Designing a Minibinder Against a Helix-Turn-Helix Domain, One Trial at a Time

The target is a bacterial HTH domain-containing protein, and its binding site poses a mixed chemical problem. Greasy and aromatic side chains (L3, W9, F10, L24, F28, I35, M38, I39, I49, I58) reward nonpolar contact, but charged neighbors such as D2, E6, R11, E23 and R37 sit among them. A binder has to cover the first group without leaving the second badly matched. The starting minibinder has 91 residues and meets the target with three helices: helix 1 near E6, W9 and F10, helix 2 over the nonpolar center, and helix 3 along F28. No protein described here was made or assayed; the structures and the rankings alike are computed.

Target sequence: MDLIEEYRWFREHSKDYPICSSELAKAFGVPRTTIRRMINTARSNGSPICSGQMGYYITTDKEEIKNTIQSLRGRISKMEKAITGLETCL
Starting binder: MLRRLIEELKRLLRIAKRALEEGVEQEIEGMILFVSMQNILKAIERQRRRGGSSSSSDDEEIERLVREYRILKERYMAWLRRVLRRRRRRR

Co-folded model of the target and the binder:
């Protein structure tokens, strides 16, 4: 059995059971901040980890990946606004 | 259905076993895989109680799968703890 095919099957089914950071943290005895850091690292390396309201999941669905990208870009915009405001204090 | 949940768990256990044997450990993806298996196990237990018609051969199979899950999770946890310790040494 090809491991790549088995991982593809898992990726297609993970969306049905999103898992929140507190569940991951509890199951493995690590802080939630560690989970968030690990997710950011995996995304930076090209892992298609998406987030919805009910938690994280892995998918090959490009529309779900685009939705996660749009959410992340929204956070960047908010951070840029905060930086601009702080710059006015200099 | 109970049988469908058992087959899903068996498939995820094969993935986990092969990943560990071939040295293809994943950090967060592996954590998601093991929590998914945990949630399937919870669903299996719920179905056994609700269904009331599980056979003794199904019960024996489920117990074997639970033991396999525990063994694989312990191996994964040992690997994960080493990875996390290496990262604390880096600044």
């Amino acid at each position: 059995m090809d491991l790549i095919e088995e991982y593809r099957w898992f990726r297609e089914h993970s969306k049905d059971y999103p898992i929140c950071s507190s569940e991951l943290a509890k199951a493995f005895g690590v802080p939630r901040t560690t989970i968030r850091r690990m997710i950011n690292t995996a995304r930076s390396n090209g892992s298609p980890i998406c987030s919805g309201q009910m938690g994280y999941y892995i998918t090959t669905d490009k529309e779900e990946i685009k939705n996660t990208i749009q959410s992340l870009r929204g956070r960047i915009s908010k951070m840029e606004k905060a930086i601009t405001g702080l710059e006015t204090c200099l | 259905m109970l049988r469908r949940l058992i087959e899903e768990l068996k498939r995820l256990l094969r993935i986990a076993k092969r990943a560990l044997e071939e040295g293809v450990e994943q950090e967060i993806e592996g954590m998601i895989l093991f929590v998914s298996m945990q949630n399937i196990l919870k669903a299996i237990e719920r179905q056994r109680r609700r269904g009331g018609s599980s056979s003794s051969s199904d019960d024996e199979e489920i117990e074997r799968l639970v033991r396999e899950y525990r063994i694989l999770k312990e191996r994964y946890m040992a690997w994960l703890r080493r990875v996390l310790r290496r990262r604390r040494r880096r600044r």

In each trial, substitutions were made in the incumbent, the best design so far, and the result was compared with it.

Trial 1. The substitutions were V24D, V35A and E68M. In the starting design, V24, in a loop, touched target L3; V35, on helix 2, lay against I19, L24 and F28; E68, on helix 3, had no steady partner. The trio ranked lower, and the incumbent stayed. M68 reached F10, H13 and Y17, but D24 lost L3, A35 kept only I19, and the whole pose shifted. An acid is probably a poor neighbor for a leucine, though the three effects can't be separated.

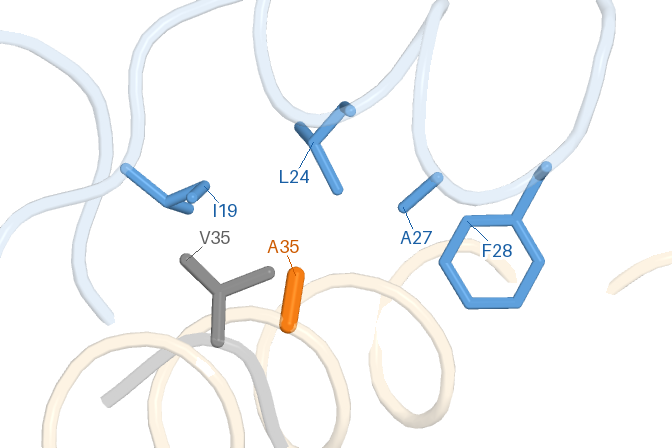
V35A, with the old side chain in gray, the new one in orange and target residues I19, L24, A27 and F28 in blue. Here and below, any dashes link polar atoms that lie close in one sampled model; the text goes by what most predictions agree on, which may be fewer bonds.

Trial 2. This trial combined R18K, V24Q and K73R. R18, on helix 1, hydrogen-bonded to the backbone of target M1 and touched D2 and L3; V24 again met L3; K73, on helix 3, only grazed A27. The prediction was about level, so the incumbent was kept. K18 held the bond to M1 and the contact with L3, Q24 also stayed on L3, and R73 gained a hydrogen bond to the backbone of A27. Keeping the positive charge at position 18 may explain why so little changed.

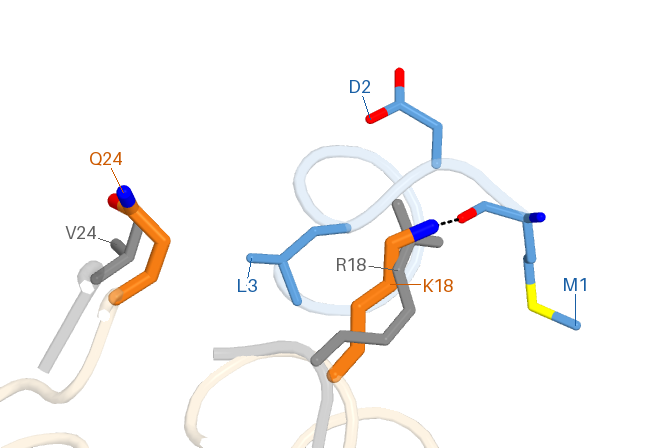
R18K and V24Q beside target residues M1, D2 and L3.

Trial 3. Next came I28Q and M77L. I28, on helix 2, was surrounded by target I35, M38, I39 and I49, while M77, on helix 3, leaned on F28. The pair came out behind in the prediction and was not carried forward. The model gave no reliable placement, so new contacts can't be read. A polar amide among four nonpolar side chains is the likelier problem, since M77L swaps one nonpolar residue for another.

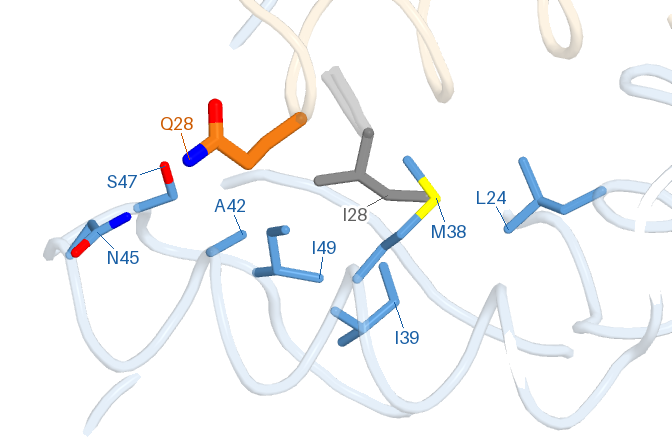
I28Q, with target residues L24, M38, I39, A42, N45, S47 and I49.

Trial 4. I28Q returned, now with R11W and I15W on helix 1. The incumbent's R11 formed a salt bridge with target E6 and lay against W9; I15 touched E6 and Y7. Predicted affinity fell by a large margin, and the incumbent stood. Again the pose was too uncertain to interpret. The two bulky tryptophans may have been hard to fit, but Q28 was present too, and nothing here separates them.

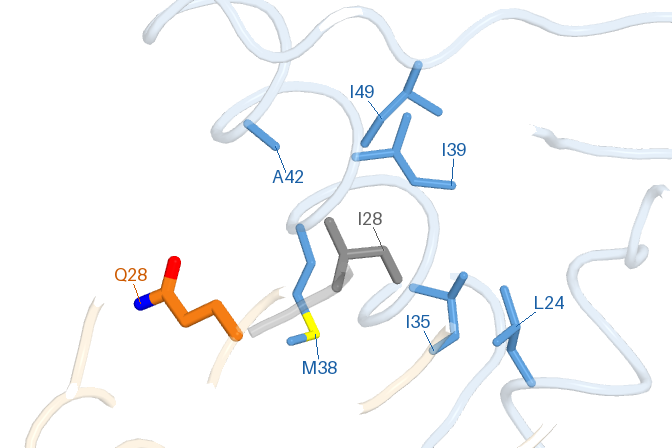
I28Q, the variant laid onto the earlier design's pose, with target residues L24, I35, M38, I39, A42 and I49.

Trial 5. The substitutions were I15K, M31W and L80I. I15 touched E6 and Y7; M31, on helix 2, sat against F28, I35 and M38; L80, on helix 3, met F28. This combination was computed to be strongly unfavorable, leaving the incumbent in place. No dependable pose emerged to show why. One possibility is that tryptophan was too large for the space methionine had filled.

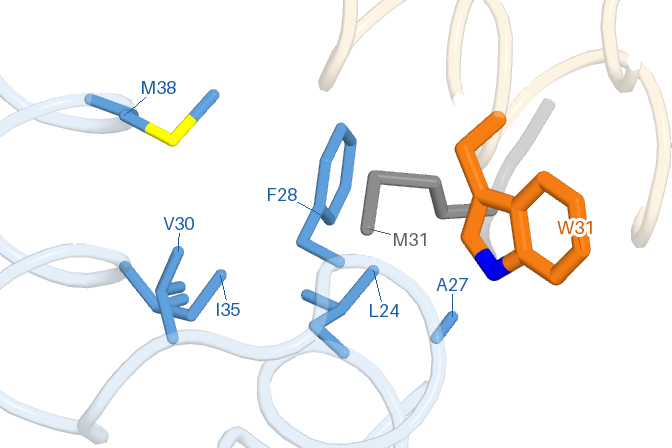
M31W, with target residues L24, A27, F28, V30, I35 and M38.

Trial 6. R18D and L33Y were tried together. R18 had its hydrogen bond to the M1 backbone and its contacts with D2 and L3, and L33, on helix 2, rested on F10. The result was a predicted loss, so neither was kept. Y33 did gain contact with W9 and a hydrogen bond to its backbone, but D18 had no steady partner left. Reversing the charge near the target's acidic D2 is a plausible cause.

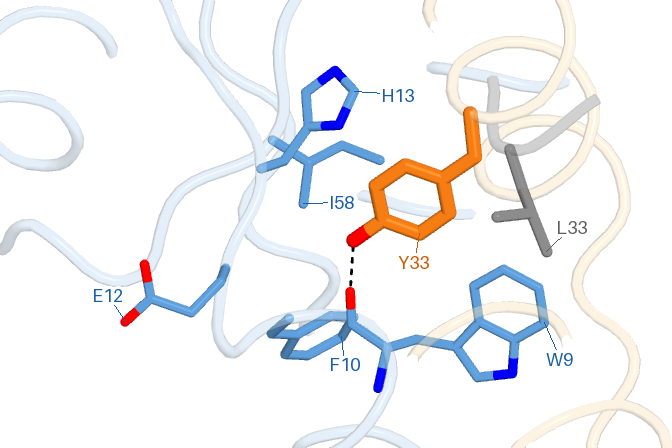
L33Y, with target residues W9, F10, E12, H13 and I58.

Trial 7. Three phenylalanines went in: L12F, K73F and R87F. L12, on helix 1, touched W9 and F10; K73 grazed A27; R87, near the end of helix 3, had no steady contact. The trio ranked higher and became the incumbent, with all three substitutions carried forward. F12 kept its partners and added Y17, F73 settled against F28, and F87 met R37 and M38, its backbone also hydrogen-bonding to R37. More aromatic surface on a site rich in nonpolar groups probably helped, though no single phenylalanine can be credited.

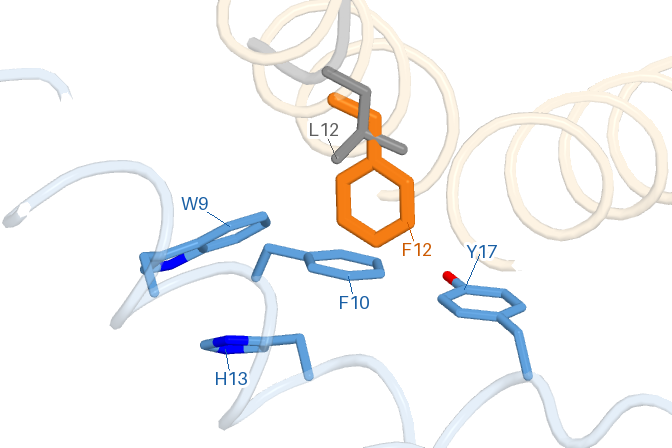
L12F, with target residues W9, F10, H13 and Y17.

Trial 8. The new incumbent received R11H, I32V and F87L. R11 bridged to E6 and touched W9; I32, on helix 2, met L24 and I58; F87 held R37 and M38. The prediction went against the trio, and the incumbent remained. H11 still hydrogen-bonded to E6 and touched W9, and V32 contacted I19 and I58, but L87 had no steady partner. Losing the larger aromatic ring at position 87 may have contributed.

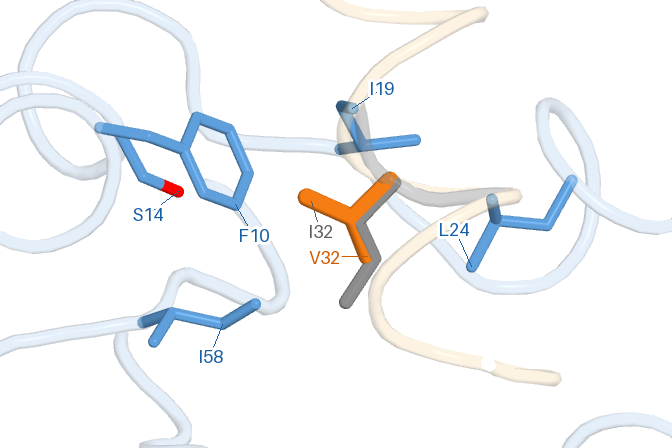
I32V, with target residues F10, S14, I19, L24 and I58.

Trial 9. E8P and E29Q were next. E8, on helix 1, hydrogen-bonded to target Y17 but lay close to D16, which has the same charge. E29, on helix 2, formed a salt bridge with target R11, a hydrogen bond with S47 and a contact with I58. The pair ranked lower and was dropped. Q29 kept S47 and I58 but not the salt bridge, and P8 merely brushed W9 and Y17. Both changes gave up a polar interaction, a likely reason for the drop.

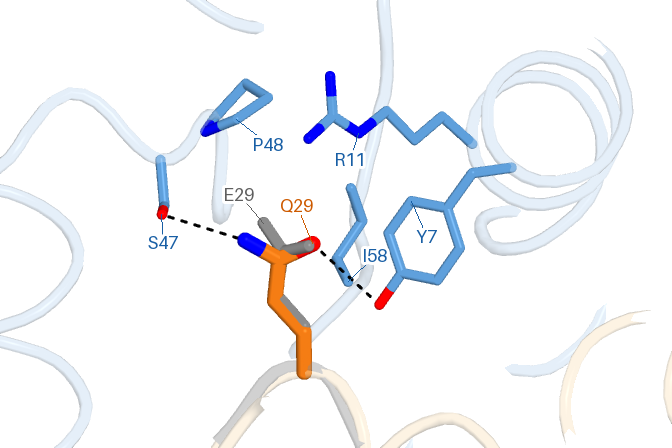
E29Q, with target residues Y7, R11, S47, P48 and I58.

Trial 10. The substitutions were R11K, N39H and R91H. R11 had its E6 salt bridge and W9 contact; N39, on helix 2, hydrogen-bonded to E23; R91, in the tail, lay near the like-charged R37. Predicted affinity hardly moved, so the incumbent was retained. K11 kept W9 but not the salt bridge, H39 held E23 and added Y17, and H91 touched nothing steadily. R18 picked up a salt bridge with E6, which may have offset the one lost at position 11.

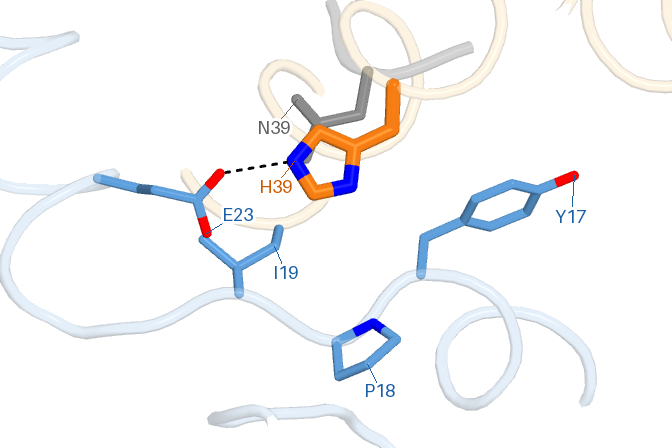
N39H, with target residues Y17, P18, I19 and E23.

Trial 11. R11H was combined with E29L and M31W. The incumbent's R11 paired with E6, E29 with target R11 and S47, and M31 rested on F28 and M38. The trio was far behind in the prediction, and the incumbent held. With no trustworthy pose, the contacts offer no explanation. Leucine at 29 can't form the salt bridge that glutamate made, which may be part of it.

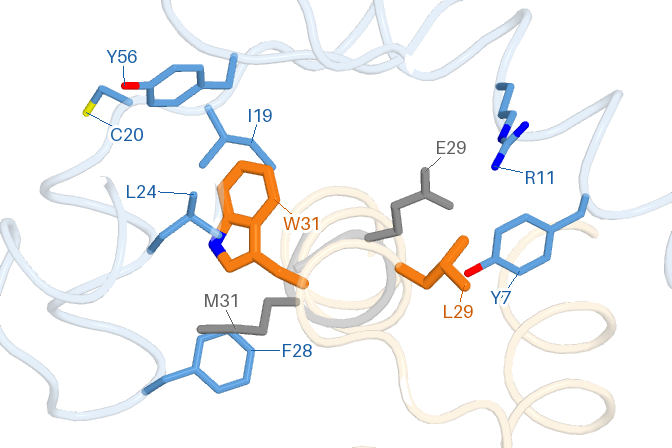
M31W and E29L, the variant laid onto the earlier design's pose, with target residues Y7, R11, I19, C20, L24, F28 and Y56.

Trial 12. R14L and M31R formed this pair. R14, on helix 1, had a salt bridge with E6, and M31 sat on F28 and M38. A large predicted loss followed, and the incumbent was unchanged. The model was again unsure of the placement. Putting a positive charge beside nonpolar F28 and M38 is a reasonable suspect, but losing the charge at position 14 could matter as well.

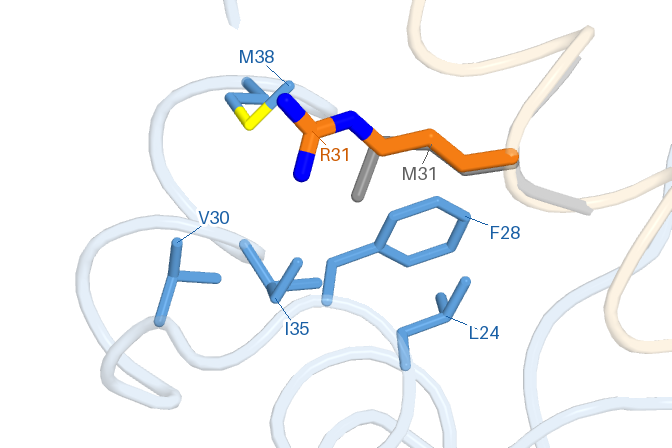
M31R, with target residues L24, F28, V30, I35 and M38.

Trial 13. F12L and N39A were tested. F12 touched W9, F10 and Y17, and N39 hydrogen-bonded to E23. The pair was computed to be unfavorable and was not adopted. L12 kept W9 and F10 but lost Y17, while A39 only skimmed Y17 and had no bond to E23. The smaller side chains probably left interactions unfilled at both positions.

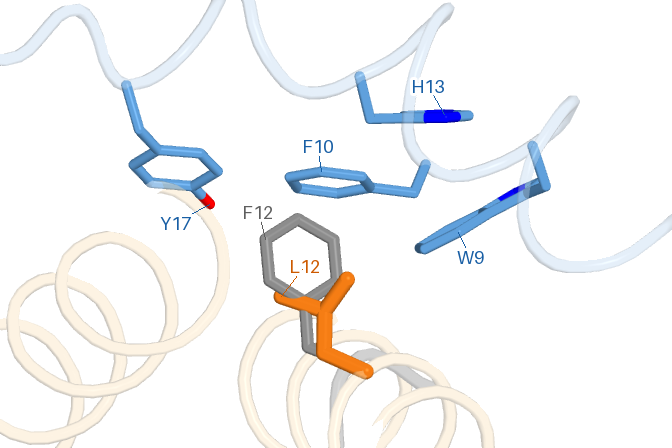
F12L, with target residues W9, F10, H13 and Y17.

Trial 14. E8D and I15V were both modest changes on helix 1. E8 bonded to Y17 with D16 uncomfortably near, and I15 touched E6, Y7, W9 and F10. The pair came out ahead in the prediction, and both substitutions entered the incumbent. D8 kept the hydrogen bond to Y17 and also made contact with its side chain, while V15 lost only W9. The close approach to D16 was no longer seen, so relief of like-charge repulsion may have helped.

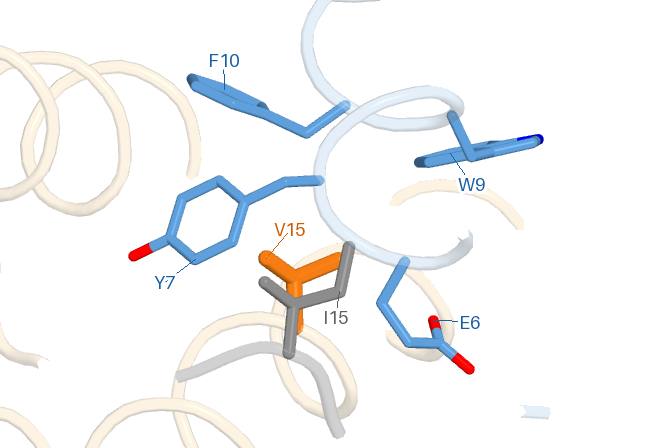
I15V, with target residues E6, Y7, W9 and F10.

Trial 15. This trial joined K10R, V35A and N39K. K10, on helix 1, had no steady contact; V35 touched I19, E23, L24 and F28; N39 hydrogen-bonded to E23. The combination brought a predicted gain, and all three were carried forward. R10 still touched nothing, and A35 kept only I19. K39 formed a salt bridge with E23, hydrogen-bonded to the backbone of P18 and met Y17 and I19. Opposite charges at 39 and E23 offer a plausible reason, though the three changes weren't isolated.

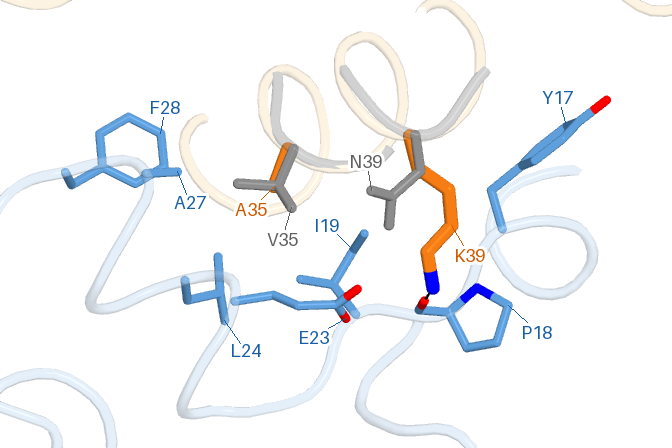
V35A and N39K, with target residues Y17, P18, I19, E23, L24, A27 and F28.

Trial 16. S36Q and R91Q were tried next. S36, on helix 2, hydrogen-bonded to the backbone of Y17, while R91 had no steady contact. The pair ranked much lower, and the incumbent stayed. No reliable pose was available. The longer glutamine may have crowded the spot serine occupied, but that remains a guess.

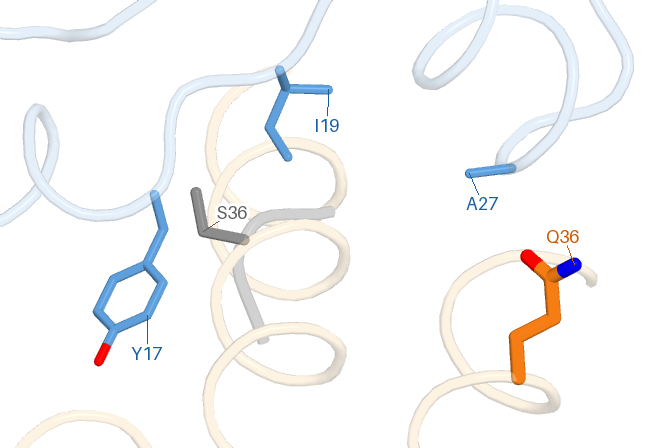
S36Q, the variant laid onto the earlier design's pose, with target residues Y17, I19 and A27.

Trial 17. S36Q appeared again, with Q26E and Y76F. Q26, in a loop, grazed target Y7; S36 bonded to the Y17 backbone; Y76, on helix 3, lay on F28. Predicted affinity dropped sharply, and the substitutions were rejected. Q36 actually made more hydrogen bonds, to S14 and to the Y17 backbone, yet the pose shifted, L5 and D8 lost Y17, and F76 lost F28. The displacement may have cost more than the new bonds returned; the contacts don't settle it.

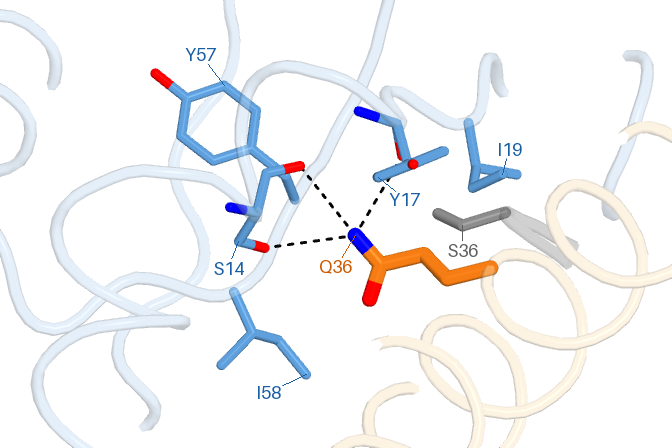
S36Q, with target residues S14, Y17, I19, Y57 and I58.

The overall best was therefore the design from trial 15, predicted to be far better than the start. It carries E8D, K10R, L12F, I15V, V35A, N39K, K73F and R87F, and its modelled interface is confident.

Final binder: MLRRLIEDLRRFLRVAKRALEEGVEQEIEGMILFASMQKILKAIERQRRRGGSSSSSDDEEIERLVREYRILFERYMAWLRRVLRRFRRRR

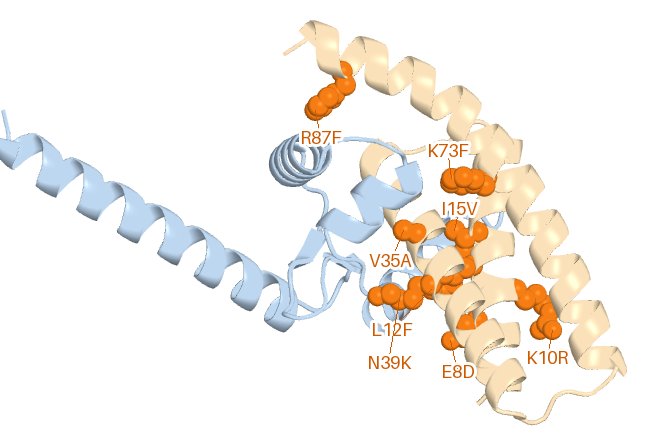
The whole final complex, with the target in pale blue, the binder in pale orange and the side chains that differ from the start as orange spheres.

What this target wants from a binder, as far as the predictions go, is a nonpolar core with well-placed charges around it. On helix 2, I28, M31 and I32 cover the greasy center. Glutamine at 28 and tryptophan or arginine at 31 appeared only in losing combinations, so flexible or branched nonpolar side chains are the safer choice there. Phenylalanines at 12, 73 and 87 are favored as a group, and the trials with leucine at 12 or 87 ranked lower. Position 15 seems to suit a modest nonpolar residue better than lysine or tryptophan.

Around that core, the predictions favor lysine at 39 facing E23, an acid at 29 facing target R11, a short acid at 8 near Y17, and a positive charge at 18. Arginine or lysine served at 11, while histidine and tryptophan came only with losses. Serine at 36 is best left alone, since glutamine fell far behind twice. Alanine at 35 is less clear, having been part of both a losing and a winning trio. Things to avoid are polar or charged groups in the nonpolar center, an acid near L3 or D2, and oversized side chains on helix 2. Most substitutions were tested in company, so these are leanings rather than rules.